# Mutations at the interface of a nanobody with a RelE/ParE family toxin

The target was a type II toxin-antitoxin system RelE/ParE family toxin from Bacteroidota, or possibly one domain of it: MELFEIEFLPEALEYLNEIPVKAKDKILFNMAMAKSRKDPKLFKPLQDGIWYFRTQHFGIHYRIFAFCDKTNKIETLVIATHGIIKKSDKPEKSEILRAKAIKDKYFESKK

The starting binder was a 113-residue nanobody (VHH): QVQLQESGGGLVQAGGSLRLSCAASGNISSLDSMGWYRQAPGKEREFVAAIFQSGLLLYADSVKGRFTISRDNAKNTVYLQMNSLKPEDTAVYYCASFTNQYWGQGTQVTVSS

Computed backbone of the complex, before any changes:
């Protein structure tokens, strides 16, 4: 049973197509694993309703930012907004603000 | 544009085997991966298996050990070998990209008891 479905916004897809294919595949693999079980090593909340998917591949730390859309009573959608390479354990405030802006725009378009 | 075409579905007795094929055509360089989903009547679509561009494989727990996904890059075709089939495997099987950008029309698999 899957915990949520994932939708990819255009910026997230663009990022995935810009990075090396082996890194992309590992990110997608880990995102699929996160749909099957709760694992904070794979999918972790941050702040202001922003989450990220975590992947390490050959010493490089990838983050795919996301938020949850629970407006569908049947299932949770996780909306992937964009990706970065992270050099530390703490997410940068600017990337959280970027994801929040995308989240706000997404929900505004649903009104 | 990528087109995905499934084939190989049919009727089989429980314990039997089928091999599904999914041929990709068009701008196939835009595919992130290929995989299989299935939908039984009255149920939500569920993930079955995927093969990523690097060769990584992922299976749903319900099919692990019974189904094998593989590909033939020369033919741009992904296969799903389904062994030890159960009535619970009865569904329409869809070939799709993992990011859900492209979907096939589906092929019916019916497993009789």
């Amino acid at each position: 049973m899957e915990l949520f479905e994932i939708e990819f916004l255009p910026e997230a897809l663009e990022y995935l197509n810009e990075i090396p294919v082996k890194a992309k595949d590992k990110i997608l693999f880990n995102m699929a694993m996160a749909k099957s079980r709760k694992d904070p090593k794979l999918f972790k909340p941050l702040q202001d309703g922003i989450w990220y998917f975590r992947t390490q591949h050959f010493g490089i730390h990838y983050r795919i930012f996301a938020f949850c859309d629970k407006t569908n009573k049947i299932e949770t959608l996780v909306i992937a907004t964009h990706g970065i390479i992270k050099k530390s354990d703490k997410p940068e405030k600017s990337e959280i603000l970027r994801a929040k802006a995308i989240k706000d725009k997404y929900f505004e378009s649903k009104k | 544009q990528v087109q995905l075409q499934e084939s190989g579905g049919g009727l089989v007795q429980a314990g039997g085997s089928l091999r599904l094929s999914c041929a990709a055509s068009g701008n196939i360089s835009s595919l992130d991966s290929m995989g299989w989903y299935r939908q039984a009547p009255g149920k939500e679509r569920e993930f079955v298996a995927a093969i990523f561009q690097s060769g990584l494989l992922l299976y749903a727990d319900s099919v692990k050990g019974r189904f094998t996904i593989s590909r033939d890059n020369a033919k741009n075709t992904v296969y799903l070998q389904m062994n030890s089939l159960k009535p619970e495997d009865t569904a329409v099987y869809y070939c799709a990209s993992f990011t859900n950008q492209y979907w096939g029309q589906g092929t019916q698999v019916t497993v009789s008891s």

Residues are numbered sequentially along each chain, without an antibody numbering scheme. All structures and outcomes below were predicted by a model, and none was measured in the laboratory.

The site centred on a helical face of the target bearing Val21, Lys24, Asp25, Leu28, Phe29 and Ala32, with Leu13 and the strand residue Phe8 alongside. In the starting complex, the binder's CDR2 residues Phe52, Gln53, Ser54, Leu56 and Leu58 covered the stretch from Val21 to Ala32. Its CDR3 residues Phe98, Thr99 and Gln101 together met Phe8, Leu13, Leu28 and Ala32. Asp32 of CDR1 lay against target Lys24 and Leu28, and framework Glu44 sat near the similarly charged target Glu75.

Each design was built from, and compared with, the best design so far. All mutations were in the binder.

## 1. Thr99Ser/Gln101Glu

The predicted effect of Thr99Ser/Gln101Glu in CDR3 was strongly negative. Thr99 had rested against target Phe8, Leu13 and Leu28, and Gln101 against Leu13, but the variant could not be placed with confidence. Serine lacks threonine's methyl group, and glutamate brings a charge beside a nonpolar residue. Either could have weakened this patch.

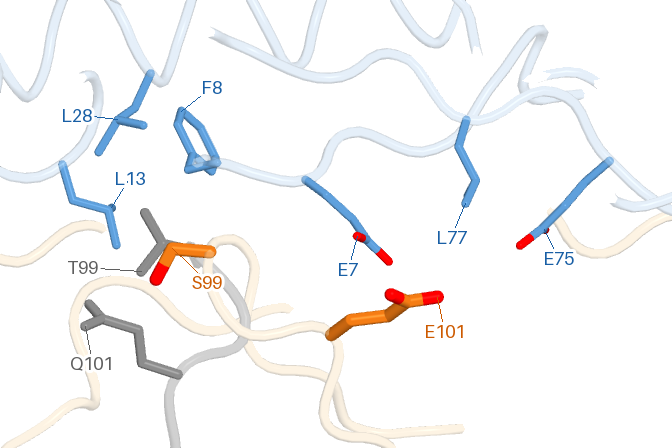
Thr99Ser/Gln101Glu near target Phe8, Leu13 and Leu28, with old side chains in gray, new ones in orange and target residues in blue. Here and below, any dashes link polar atoms that lie close in one sampled model; the text goes by what most predictions agree on, which may be fewer bonds.

## 2. Phe52Leu/Ser54Leu

With Phe52Leu/Ser54Leu in CDR2, the binder was much less likely to bind, by the model. Phe52 had covered target Asp25, Leu28 and Phe29, while Ser54 had hydrogen-bonded to Asp25 through both backbone and side chain. No reliable binding mode remained. Leucine offers neither a flat ring nor a hydroxyl, and the two losses could not be separated.

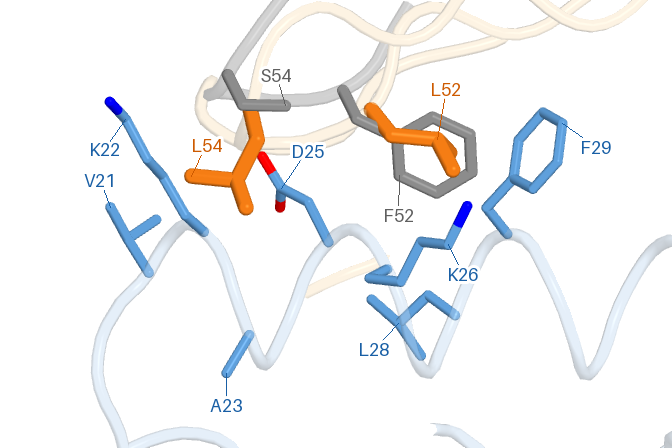
Phe52Leu/Ser54Leu overlaid on the earlier pose, beside target Asp25, Leu28 and Phe29.

## 3. Phe98Tyr/Thr99Trp

Phe98Tyr/Thr99Trp came out behind in the prediction. Phe98 had lain against target Leu28 and Ala32, next to Thr99 on the Phe8, Leu13 and Leu28 patch. The variant's position was uncertain. Tryptophan may have been too bulky for the space threonine filled, or the tyrosine hydroxyl may have suited its nonpolar surroundings poorly.

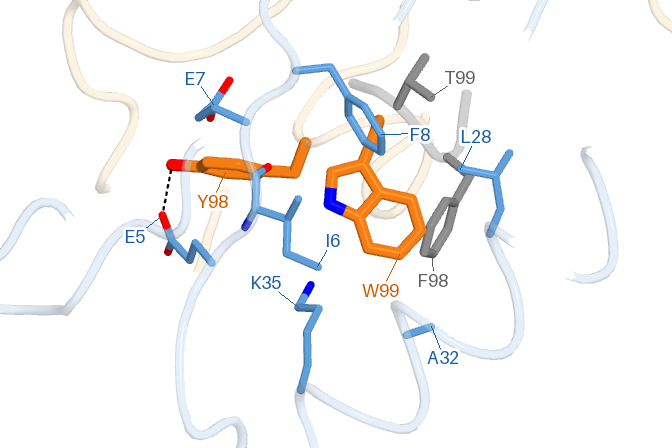
Phe98Tyr/Thr99Trp with target Phe8, Leu28 and Ala32.

## 4. Phe52Asn/Thr99Tyr

Phe52Asn/Thr99Tyr was expected to hurt severely. Both original residues had touched target Leu28, one from CDR2 and one from CDR3, and the model found no convincing arrangement without them. A small polar amide would cover Leu28 and Phe29 poorly, and a tyrosine ring might crowd position 99, but neither mutation was tested alone.

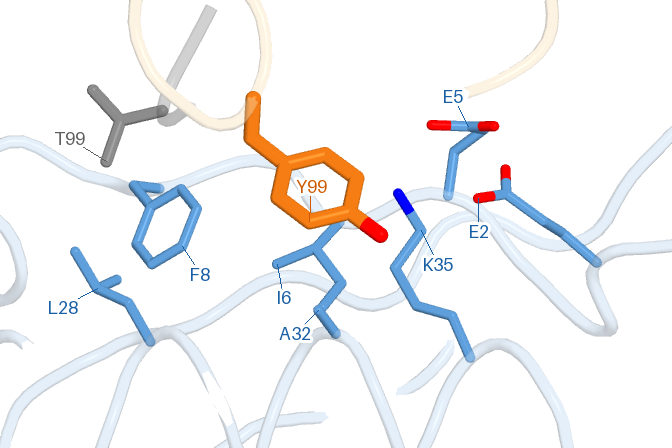
Thr99Tyr overlaid on the earlier pose, near target Ile6, Phe8 and Leu28.

## 5. Ser33Ala

The predicted effect of Ser33Ala in CDR1 was positive, and the mutation was carried forward. Neither serine nor alanine touched the target consistently, so the contacts did not explain the gain. Removing the hydroxyl may have favored the binder's own local packing.

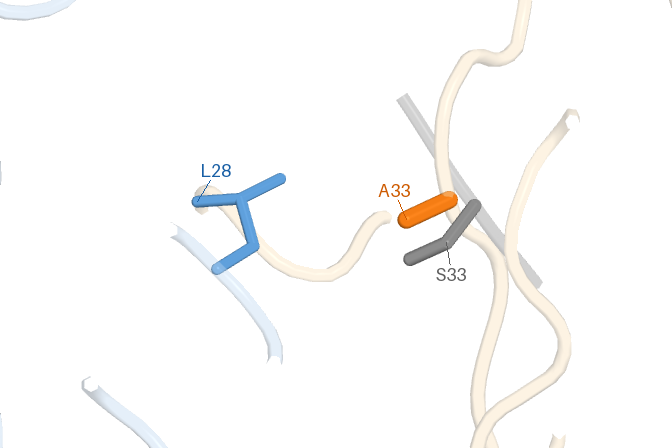
Ser33Ala and nearby target Leu28.

## 6. Gln53Ile

Gln53Ile in CDR2 left the prediction essentially unchanged and was not retained. Like glutamine, isoleucine touched target Val21 and kept the backbone hydrogen bond to Asp25, although binder Phe52 lost contact with Asp25. A bond made by the main chain can survive a side-chain swap, which may explain the tolerance.

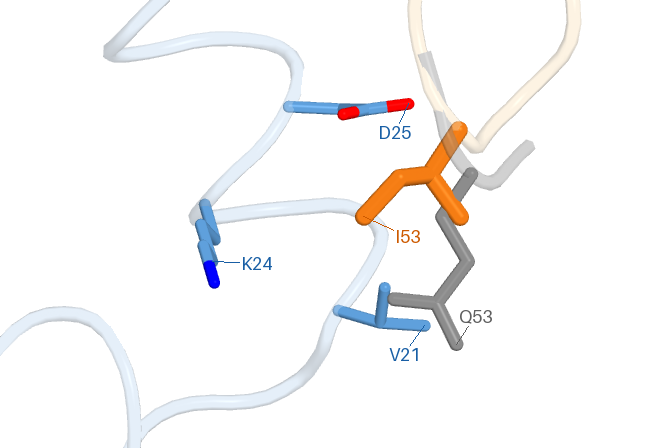
Gln53Ile with target Val21, Lys24 and Asp25.

## 7. Ser54Asn

Ser54Asn fell far behind in the prediction. Serine had sat against target Asp25 and hydrogen-bonded to it, whereas the asparagine variant had no dependable placement. Asparagine can also donate hydrogen bonds, so polarity alone was evidently insufficient. The short reach of serine's hydroxyl probably suited the tight spacing to the carboxylate.

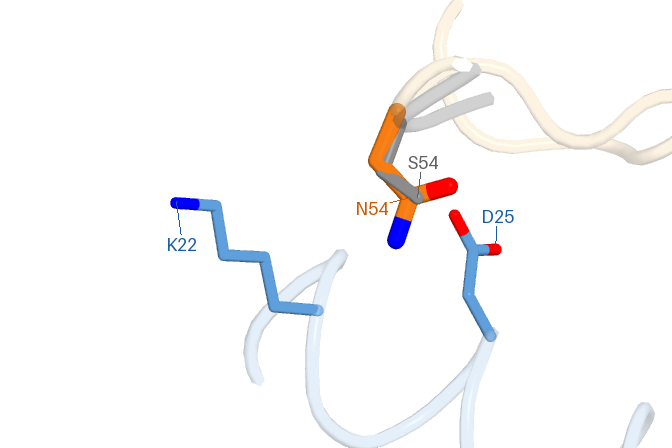
Ser54Asn overlaid on the earlier pose, beside target Lys22 and Asp25.

## 8. Leu56Ala

Leu56Ala in CDR2 was expected to help, and it joined Ser33Ala in the best design so far. Alanine still reached target Phe29, as leucine had. Nearby, binder Gln53 exchanged its contact with Val21 for one with Asp25, and Phe52 no longer touched Asp25. The smaller side chain may have let the loop settle more comfortably against the helix.

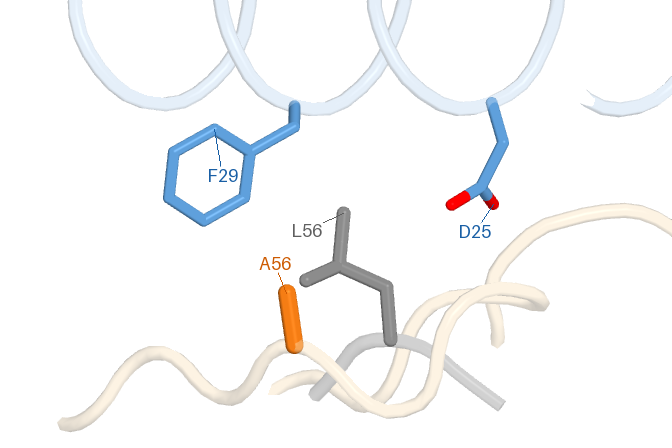
Leu56Ala with target Asp25 and Phe29.

## 9. Ser54Arg

By the model, Ser54Arg made binding far less likely. The serine had been hydrogen-bonded to target Asp25, and with arginine the complex was no longer confidently defined. An opposite charge can pair with aspartate in principle, but this long side chain, like asparagine, probably did not fit where a small hydroxyl had.

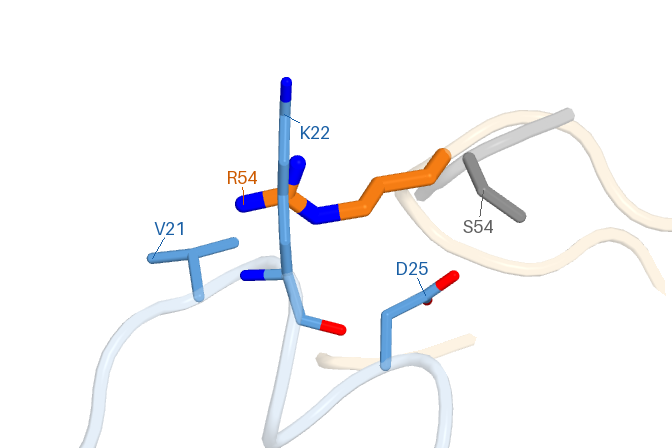
Ser54Arg overlaid on the earlier pose, near target Val21, Lys22 and Asp25.

## 10. Ser29Asp

Ser29Asp in CDR1 was expected to hurt. Position 29 made no lasting contact with the target before or after, leaving the decline without a direct explanation. The added negative charge might have altered the loop, which already carried Asp32.

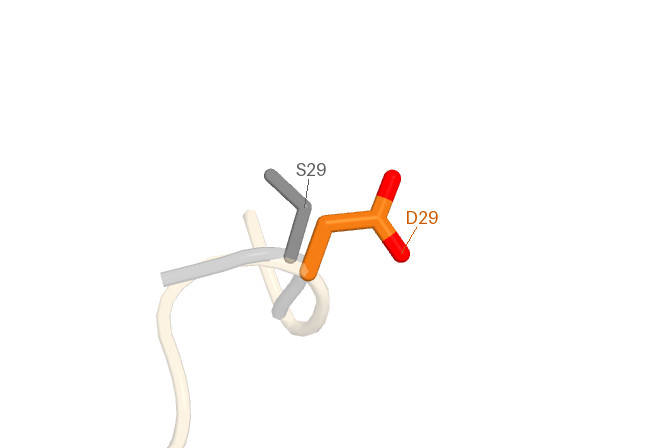
Ser29Asp, with no target residue close enough to be drawn.

## 11. Phe52Gln/Leu58Phe

For Phe52Gln/Leu58Phe, the predicted effect was large and negative. Phe52 had met target Leu28 and Phe29, and Leu58 had met Phe29 and Ala32. The variant adopted no trustworthy orientation. A new ring at 58 did not make up for the one removed at 52, and may itself have been too large.

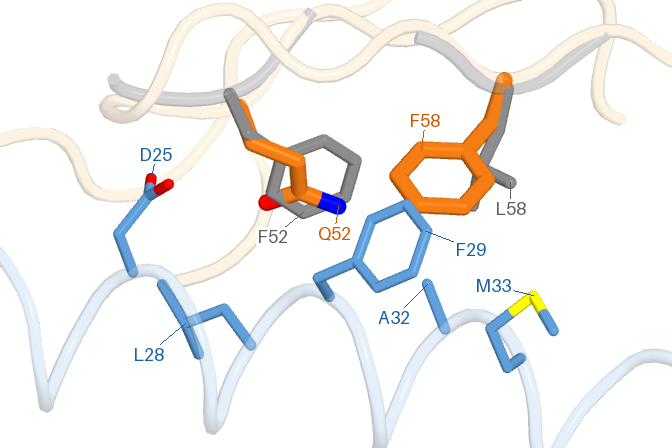
Phe52Gln/Leu58Phe overlaid on the earlier pose, with target Leu28, Phe29, Ala32 and Met33.

## 12. Gln101Ile

Gln101Ile came out far behind in the prediction. Glutamine had touched target Leu13, but isoleucine found no stable partner. Binder Thr99 also lost Leu13, and Gln53 lost its packing against Asp25. Greater hydrophobicity was thus no advantage beside this leucine. Glutamine's length and neutral amide may both matter, consistent with the result for the pair containing Gln101Glu.

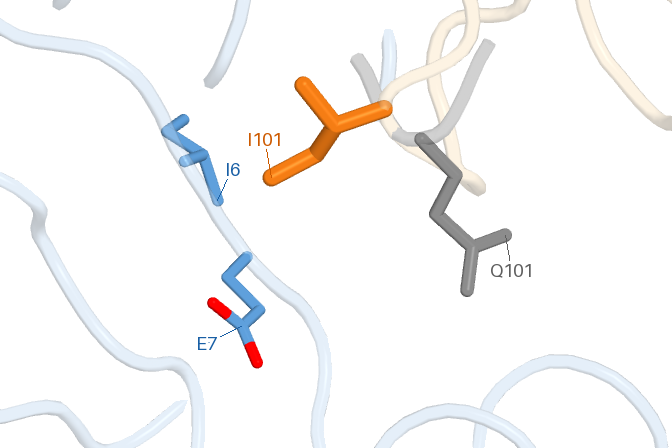
Gln101Ile near target Ile6 and Glu7, with the old binder overlaid on the new pose.

## 13. Leu57Met/Leu58His

Leu57Met/Leu58His in CDR2 was expected to hurt greatly. Leu57 had only grazed target Phe29, whereas Leu58 had lain against Phe29 and Ala32. The model could not settle on a placement for the variant. A polar histidine ring on that nonpolar surface was the more plausible cause, although the pairing left this unproven.

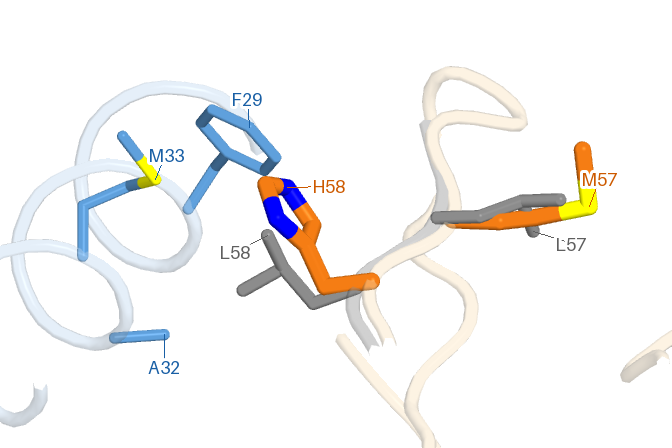
Leu57Met/Leu58His overlaid on the earlier pose, beside target Phe29, Ala32 and Met33.

## 14. Gln53Ile/Leu57Thr

Gln53Ile/Leu57Thr came out ahead in the prediction, and both mutations were carried forward. Ile53 preserved the backbone hydrogen bond and packing with target Asp25, and Thr57, like leucine, merely brushed Phe29. Binder Leu58 gained a contact with target Met33, suggesting a small adjustment of CDR2. Gln53Ile had been neutral before Leu56Ala was present, so the gain could reflect Thr57, the combination or the changed background.

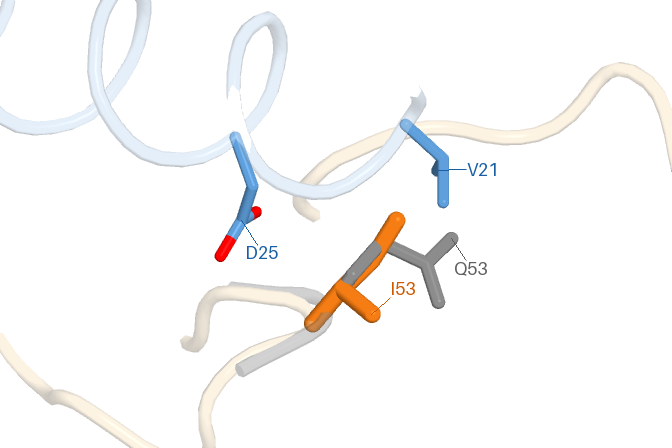
Gln53Ile with target Val21 and Asp25.

## 15. Ser54Asn/Phe98Tyr

The Ser54Asn/Phe98Tyr design was much less likely to bind, according to the model. Ser54 had hydrogen-bonded to target Asp25, and Phe98 had by then lain against Phe8 as well as Leu28 and Ala32. The variant's binding mode was unresolved. Ser54Asn alone had caused a similarly large decline earlier, so this result said little about tyrosine at 98.

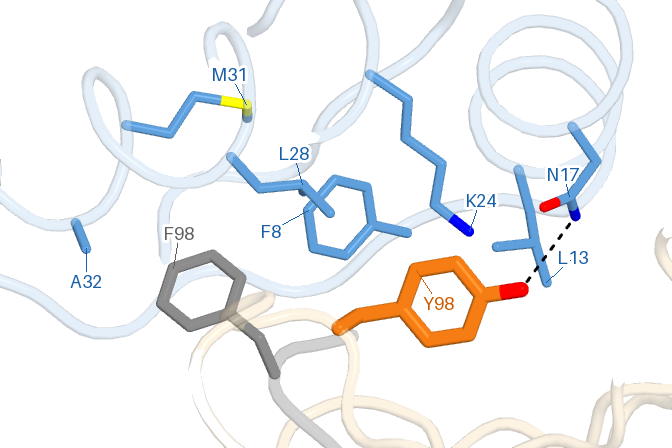
Phe98Tyr among target Phe8, Leu13, Leu28 and Ala32.

## 16. Phe52Ile

Phe52Ile had a strongly negative predicted effect. Phenylalanine had spanned target Leu28 and Phe29, and its replacement left the binder without a well-defined position. Isoleucine is also hydrophobic, so the ring's breadth and shape probably mattered. This agreed with the paired designs that placed leucine, asparagine or glutamine here.

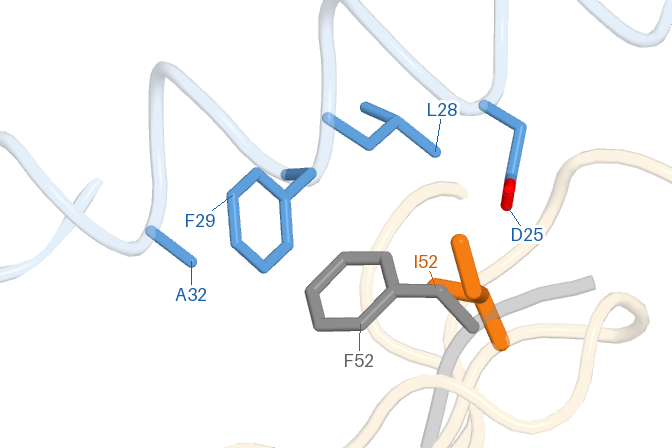
Phe52Ile overlaid on the earlier pose, with target Asp25, Leu28, Phe29 and Ala32.

## The best design and what the target favors

The best design overall was design 14, carrying Ser33Ala/Gln53Ile/Leu56Ala/Leu57Thr: QVQLQESGGGLVQAGGSLRLSCAASGNISSLDAMGWYRQAPGKEREFVAAIFISGATLYADSVKGRFTISRDNAKNTVYLQMNSLKPEDTAVYYCASFTNQYWGQGTQVTVSS

It came out far ahead of the starting nanobody in the prediction, with moderate confidence in its interface. Beyond the contacts already described, binder Asn100 hydrogen-bonded to the backbone of target Ile6, and framework Phe47 and Glu44 touched target Glu2 and Ile74, respectively. Glu44 remained close to the like charge of Glu75.

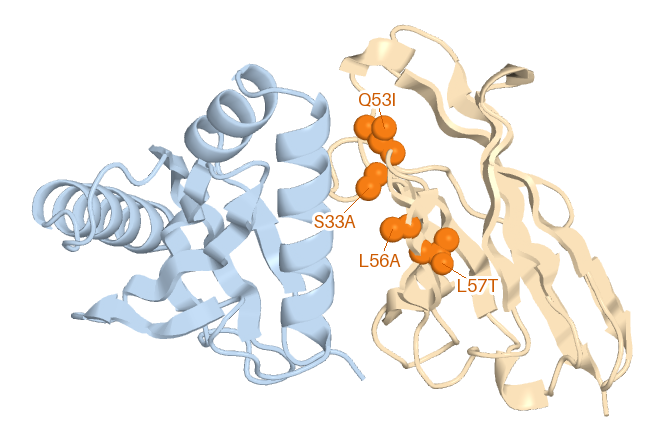
The final complex, with the target in pale blue, the binder in pale orange and side chains that differ from the start as orange spheres.

The predictions favored a binder that covered the target's nonpolar surface around Leu28 and Phe29 while hydrogen-bonding closely to Asp25. Single mutations gave the clearest evidence for an aromatic phenylalanine at binder position 52, a small serine hydroxyl at 54 and glutamine at 101 beside target Leu13. Phe98, Thr99 and Leu58 extended the coverage to target Phe8, Ala32 and Met33. Their nonpolar surfaces and present sizes appeared worth preserving, although they were changed only in pairs.

The predicted gains came from around this core: alanine at 33, a smaller side chain at 56, and isoleucine at 53 together with threonine at 57. The predictions argued against removing the ring at 52, enlarging 54, placing isoleucine at 101 or adding aspartate at 29. Less certainly, they also disfavored large aromatic residues at 99 and rings at 58.